We start with a 92-residue helical minibinder, modelled against its target, a 4Fe-4S ferredoxin-type domain-containing protein from Actinomycetes. All the structures and binding effects here are computed predictions, not laboratory measurements.

The target: MIEVLSTDLCTRCDICVRICPTNVFDPVPDGVPVIARHSDCQTCFQCEAYCPADAIFVAPSRTPEPEGSPMRDESRLVELDLMGLYRDRVGWRRRSAART

The starting design: GEDKEEFMYERFSAYIEDLEDVDNMLDNMAKSHLKVLKDPDFLKELKEYLDIDKKDLKKFIKAELKVFRKFAKGDPELVKKIDEIMKEFMES

On the binder's first helix, Phe12 and Tyr15 lean on target Phe45. From the second, His33 hydrogen-bonds to target Gln46 and Tyr50. The third covers target Ile15, Ile19 and Pro52, and the fourth brings Phe60 against target Trp92 while Glu64 hydrogen-bonds to target Gln46 and Tyr86.

Trial 1, K35R/L57I, leaves predicted affinity about where it starts. On the second helix, Arg35 keeps the lysine's hydrogen bonds to the target backbone at Arg18 and Cys20, and adds one to Asn23. On the fourth, Ile57 only grazes target Tyr50 and Trp92, where leucine sits snugly. The pose shifts, and gains and losses may cancel. We keep the starting design.

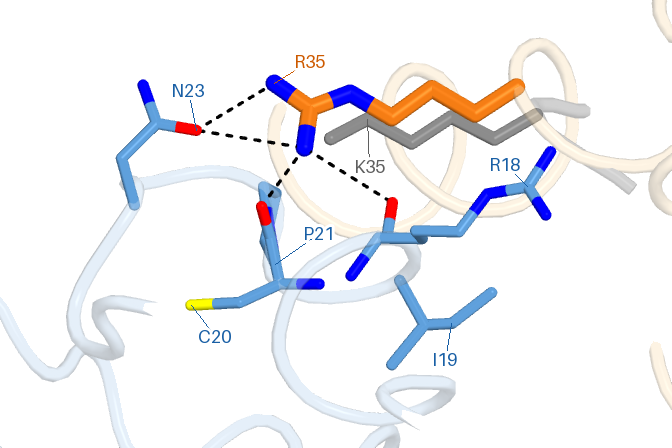
K35R beside target Arg18, Cys20 and Asn23, with the old side chain gray, the new one orange and target residues blue. Only one of the repeated predictions is pictured each time, with dashes for its possible hydrogen bonds; the text follows the consensus of the predictions, so the two can differ.

Trial 2, R11N/K35R, also comes out level in the prediction. The shorter, neutral Asn11 still touches target Met71 but gives up the salt bridge to target Glu65, while Arg35 holds the same backbone bonds as lysine. That salt bridge looks dispensable, but neither swap is kept.

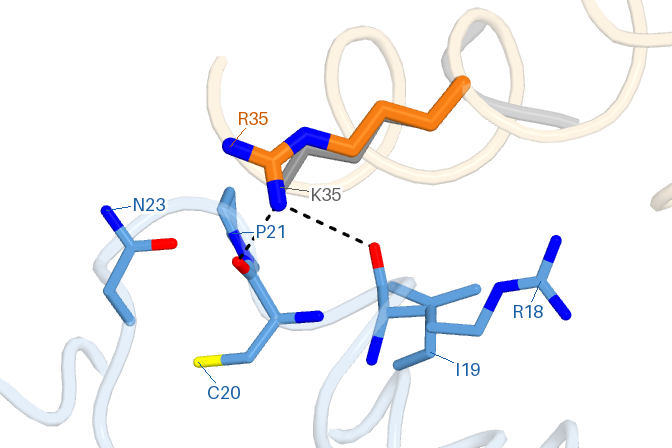
K35R near target Arg18, Ile19 and Cys20.

In trial 3, K4W/F60Y underperforms in silico. The binder shifts, and its residue 4 moves from target Asp81 to Val90. Tyr60 spreads across target Tyr86, Val90 and Trp92, but its backbone no longer hydrogen-bonds to that tryptophan. The added bulk may fit awkwardly, though we cannot tell which swap matters.

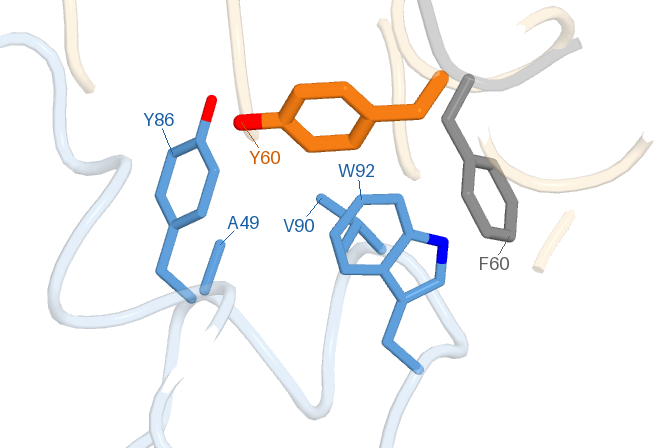
F60Y among target Tyr86, Val90 and Trp92, with the old binder laid onto the new pose.

Trial 4 tries Y15I/D51G, and predicted affinity hardly moves. Ile15 retains much of the tyrosine's packing, including target Pro60 and Arg62, but loses target Phe45 and, lacking a hydroxyl, the bond to the backbone of target Thr43. In a binder loop, Gly51 lets go of target Arg95. Both swaps seem tolerated, and both are set aside.

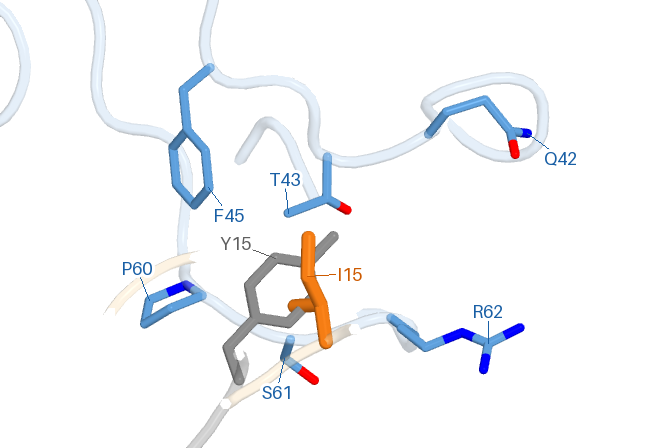
Y15I facing target Thr43, Phe45, Pro60 and Arg62.

Trial 5, K4P/R11N/H33E, roughly ties with the starting design in silico. In a shifted pose, Pro4 meets target Val90, and Asn11 leaves target Glu65 for Phe45 and Tyr86. Glu33 preserves the histidine's hydrogen bond to target Tyr50, but not the one to Gln46. This looks like an even trade, and nothing carries forward.

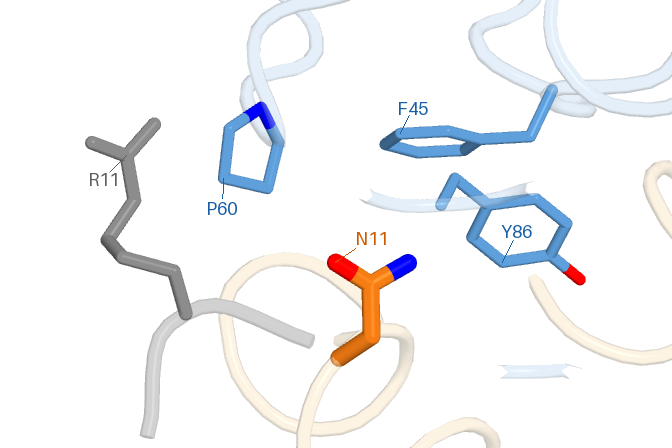
R11N near target Phe45 and Tyr86, with the old binder laid onto the new pose.

Trial 6, S32A/F42L, brings a predicted gain. On the second helix, Ala32 drops the serine's hydrogen bond to the backbone of target Ile19 and simply rests on target Gln46. On the third, Leu42 stays with target Ile15 and Arg18 but leaves Ile19. The smaller side chains may let the binder settle differently, since its Phe7 now reaches target Tyr86 and Arg89. Similar shifts have occurred without benefit, though, so the explanation is incomplete. Both swaps enter the best design so far.

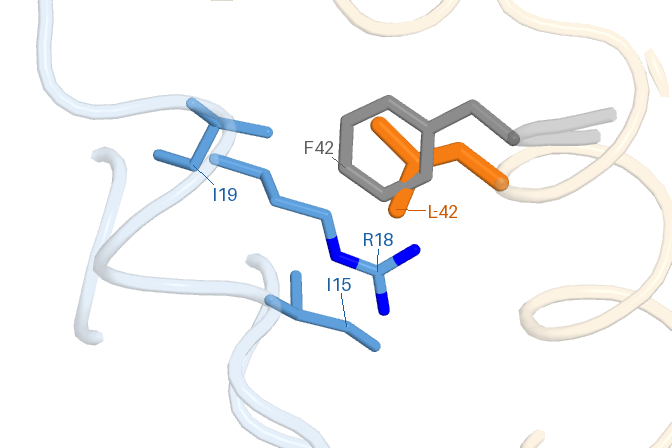
F42L beside target Ile15, Arg18 and Ile19.

On that base, trial 7 makes Y15K/E17D/E64D, and predicted affinity decreases sharply. Lys15 loses the tyrosine's contact with target Thr43 and puts a positive charge beside target Arg62, while Asp17, in the following loop, loses an already faint touch on that arginine. Asp64 still hydrogen-bonds to target Gln46 and Tyr86. Repulsion at binder position 15 is a plausible cause, but it is not tested alone.

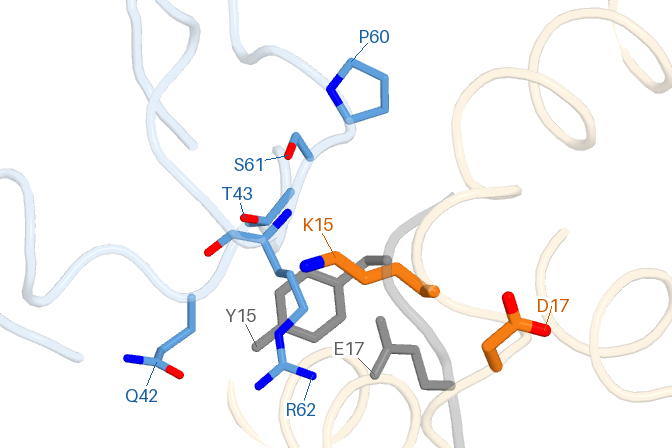
Y15K and E17D near target Thr43, Ser61 and Arg62.

Trial 8, D53L/F60V, comes out far behind in the prediction. Beforehand, the loop residue Asp53 has no lasting target contact, whereas Phe60 nestles among target Ala49, Tyr86, Val90 and Trp92. Valine might underfill that site, or leucine might disturb the loop. The variant cannot be placed reliably on the target, so these remain guesses.

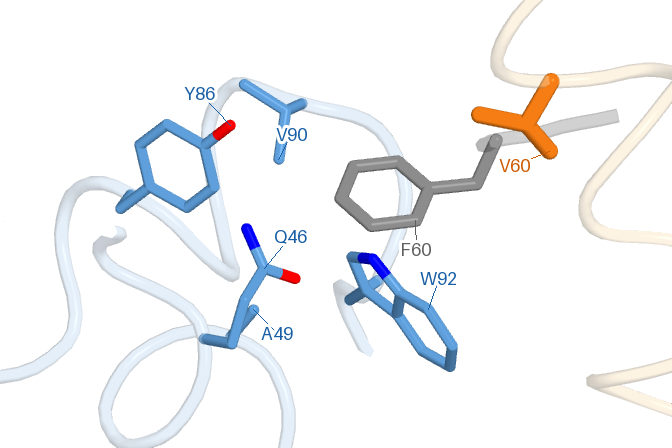
F60V among target Ala49, Tyr86, Val90 and Trp92, with the variant laid onto the earlier pose.

With D21G/N28E/L46F, trial 9 gives a large predicted loss. Gly21 erases a salt bridge to target Arg62, and glycine may also loosen the second helix. Glu28 remains against target Pro21 and Gln42, and the larger Phe46 touches target Ile15 as well as Tyr50. Binder His33, meanwhile, loses its hydrogen bond to target Gln46. The missing polar links could outweigh the extra packing.

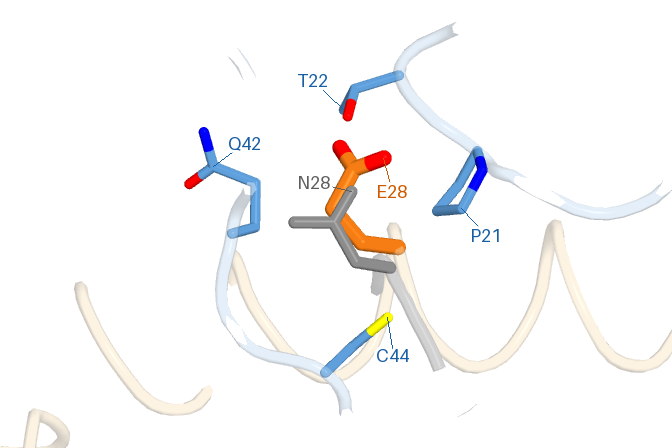
N28E next to target Pro21 and Gln42.

Trial 10, M29I/L57V/F60T, outperforms the best design so far in silico. On the second helix, the branched Ile29 keeps the methionine's contact with target Gln46 and adds Cys44. On the fourth, Val57 pulls back from target Tyr50 and Trp92. Thr60 gives up target Ala49 and Tyr86, but stays against Val90 and Trp92 and hydrogen-bonds to the latter. Compact packing and a polar link may more than repay the lost bulk. All three swaps go forward, sharing the credit.

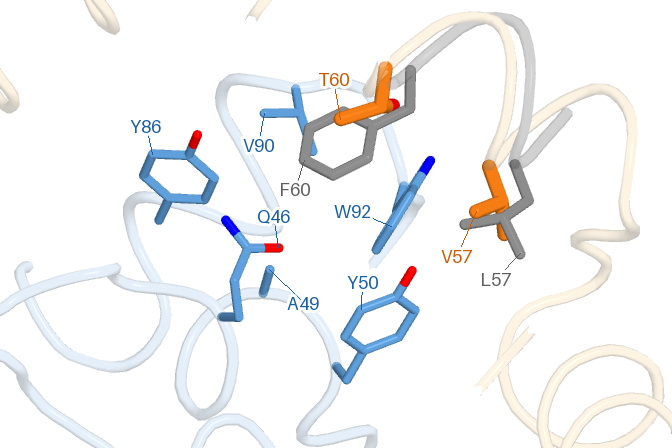
F60T and L57V near target Tyr50, Val90 and Trp92.

Trial 11 applies K35R/T60M to this new design, and predicted affinity decreases. Arg35 adds a hydrogen bond to target Asn23. Met60 bonds to target Trp92 through its backbone but loses Val90, and as the pose shifts, binder Phe7 leaves target Leu85 and Tyr86. Since K35R has appeared in neutral trials, the long methionine is the likelier cause.

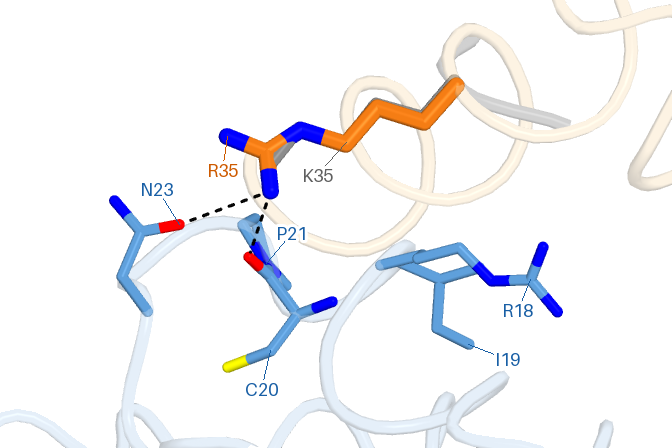
K35R beside target Ile19, Cys20 and Asn23.

Trial 12, F7E/L42D/V57P, underperforms by a wide margin in silico. No trustworthy pose emerges, so we have only the old contacts. Phe7 lies on target Leu85, Tyr86 and Arg89, and Leu42 on target Ile15, and acids probably suit such largely nonpolar packing poorly. Val57 scarcely meets the target, but proline there could distort the fourth helix.

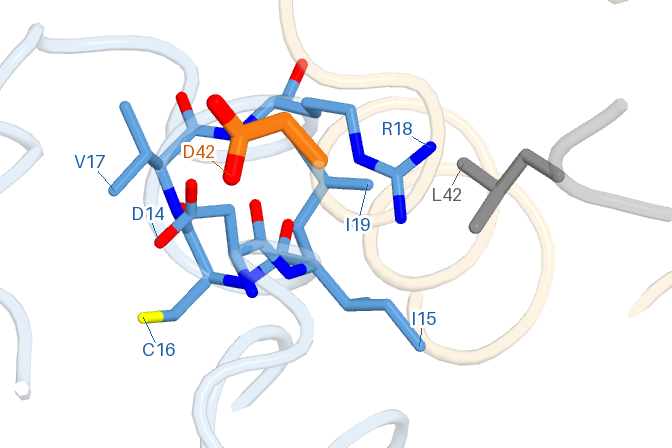
L42D near target Asp14, Ile15 and Arg18, with the variant laid onto the earlier pose.

Trial 13, A14I/K35R, makes no real difference to predicted affinity. Ile14 rests on target Pro60 just as alanine does, and Arg35 again reaches target Asn23, while binder Asn28 loses its hydrogen bond to target Gln42. The larger side chains seem to buy little, and we keep neither.

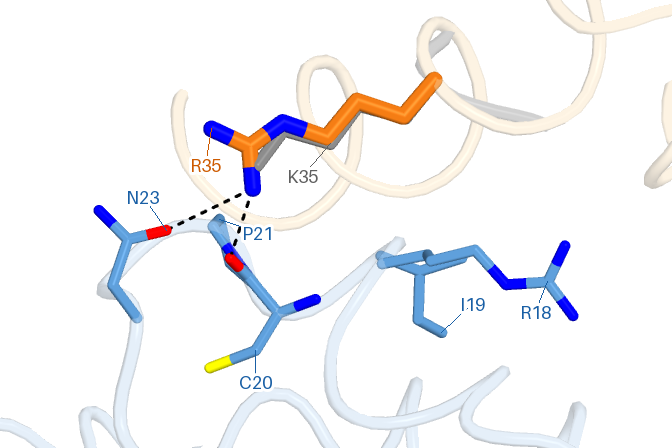
K35R alongside target Cys20, Pro21 and Asn23.

In trial 14, F7T/L46Y/I52Q produces a steep predicted loss. Thr7 falls away from the target patch at Leu85, Tyr86 and Arg89, and Gln52, in a loop, loses the isoleucine's hold on target Trp92. Tyr46 reaches that tryptophan while staying on target Tyr50, but apparently cannot compensate for the hydrophobic side chains turned polar.

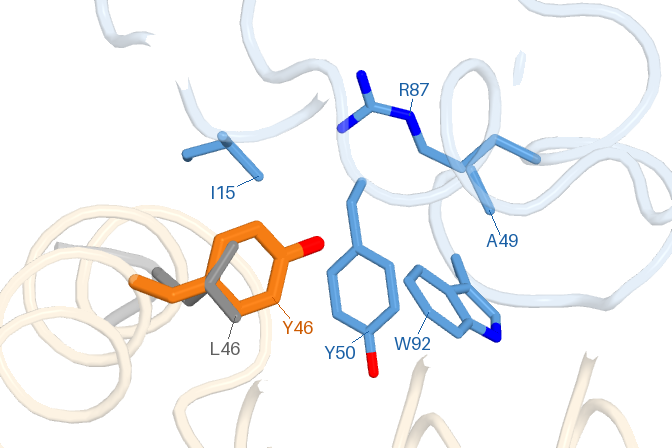
L46Y near target Tyr50 and Trp92.

Trial 15, F7L/H33V, comes out behind in the prediction. Leu7 keeps target Arg89 but not Leu85 or Tyr86, suggesting that it lacks the ring's reach. Val33 has no polar group to reproduce the histidine's hydrogen bonds to target Gln46 and Tyr50, and merely brushes them. Either swap could be responsible.

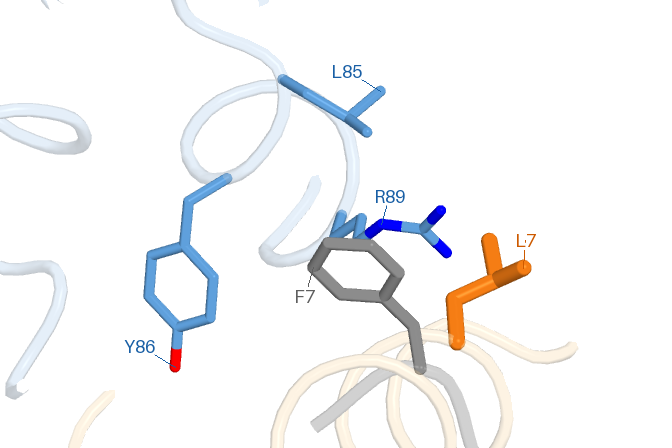
F7L facing target Leu85, Tyr86 and Arg89.

For trial 16, F7L/A32V, predicted affinity also decreases. Leu7 again holds only target Arg89. Val32 extends beyond the alanine's contact with target Gln46 to Ile19, Pro21 and Tyr50, and nearby binder Lys35 changes partners. The valine may crowd this spot, though the leucine shared with the previous trial could equally explain the result.

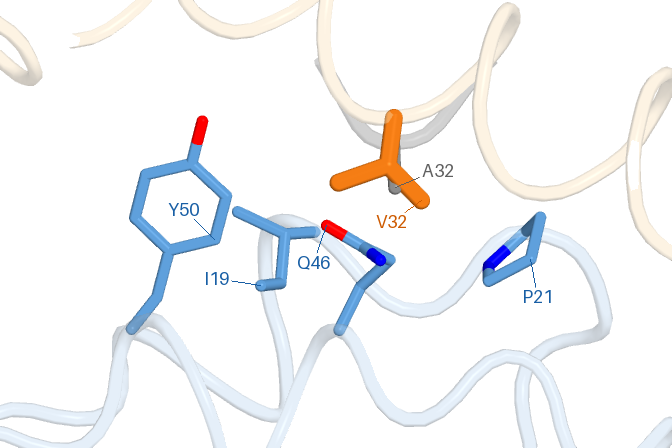
A32V among target Ile19, Pro21, Gln46 and Tyr50.

Trial 17, F7D/A14L, underperforms in silico. Asp7 forms a salt bridge with target Arg89 but abandons Leu85 and Tyr86, while Leu14 simply takes over the alanine's contact with target Pro60. A charge pair appears to be a poor substitute for the aromatic packing.

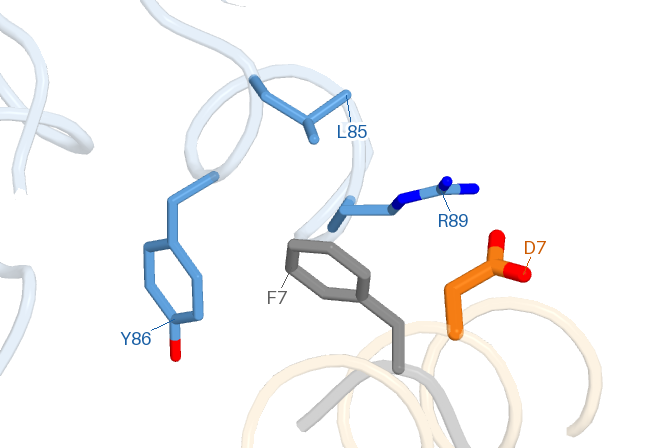
F7D beside target Leu85, Tyr86 and Arg89.

The overall best is therefore the design from trial 10, carrying M29I/S32A/F42L/L57V/F60T. It comes out far ahead of the start in the prediction, with a confidently modelled interface.

Its sequence: GEDKEEFMYERFSAYIEDLEDVDNMLDNIAKAHLKVLKDPDLLKELKEYLDIDKKDVKKTIKAELKVFRKFAKGDPELVKKIDEIMKEFMES

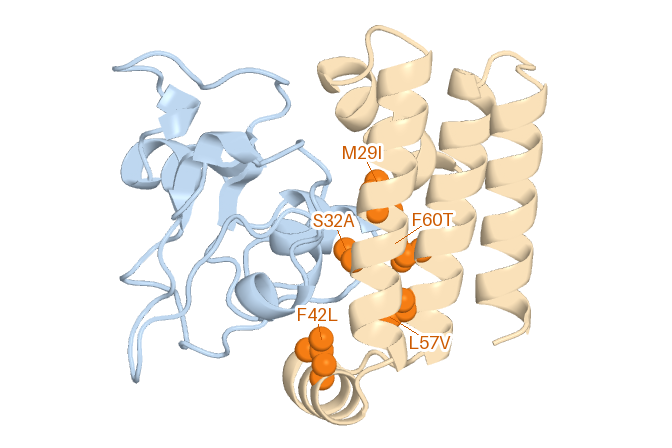
The whole final complex, with the target pale blue, the binder pale orange and the side chains changed from the start as orange spheres.

So what does this target want? On the binder's first helix, the predictions favor aromatic rings: Phe7 against target Leu85, Tyr86 and Arg89, with Phe12, never varied, on target Phe45. Every variant replacing Phe7 falls behind, though always with other swaps present. Position 15 accepts tyrosine or isoleucine. The favored design also offers the acids Glu17 and Asp21 to target Arg62, and hydrogen bonds from His33 and Glu64 to target Gln46 and its neighboring tyrosines.

Elsewhere, the predictions favor compact side chains, tested in groups: Ala32 with Leu42, and Ile29 with Val57 and Thr60, the threonine joining binder Ile52 at target Trp92. Arginine at binder position 35 brings no evident benefit. What they suggest avoiding is a positive charge beside target Arg62, glycine or proline in place of the helical residues 21 and 57, and charged side chains where the binder covers the target's hydrophobic patches.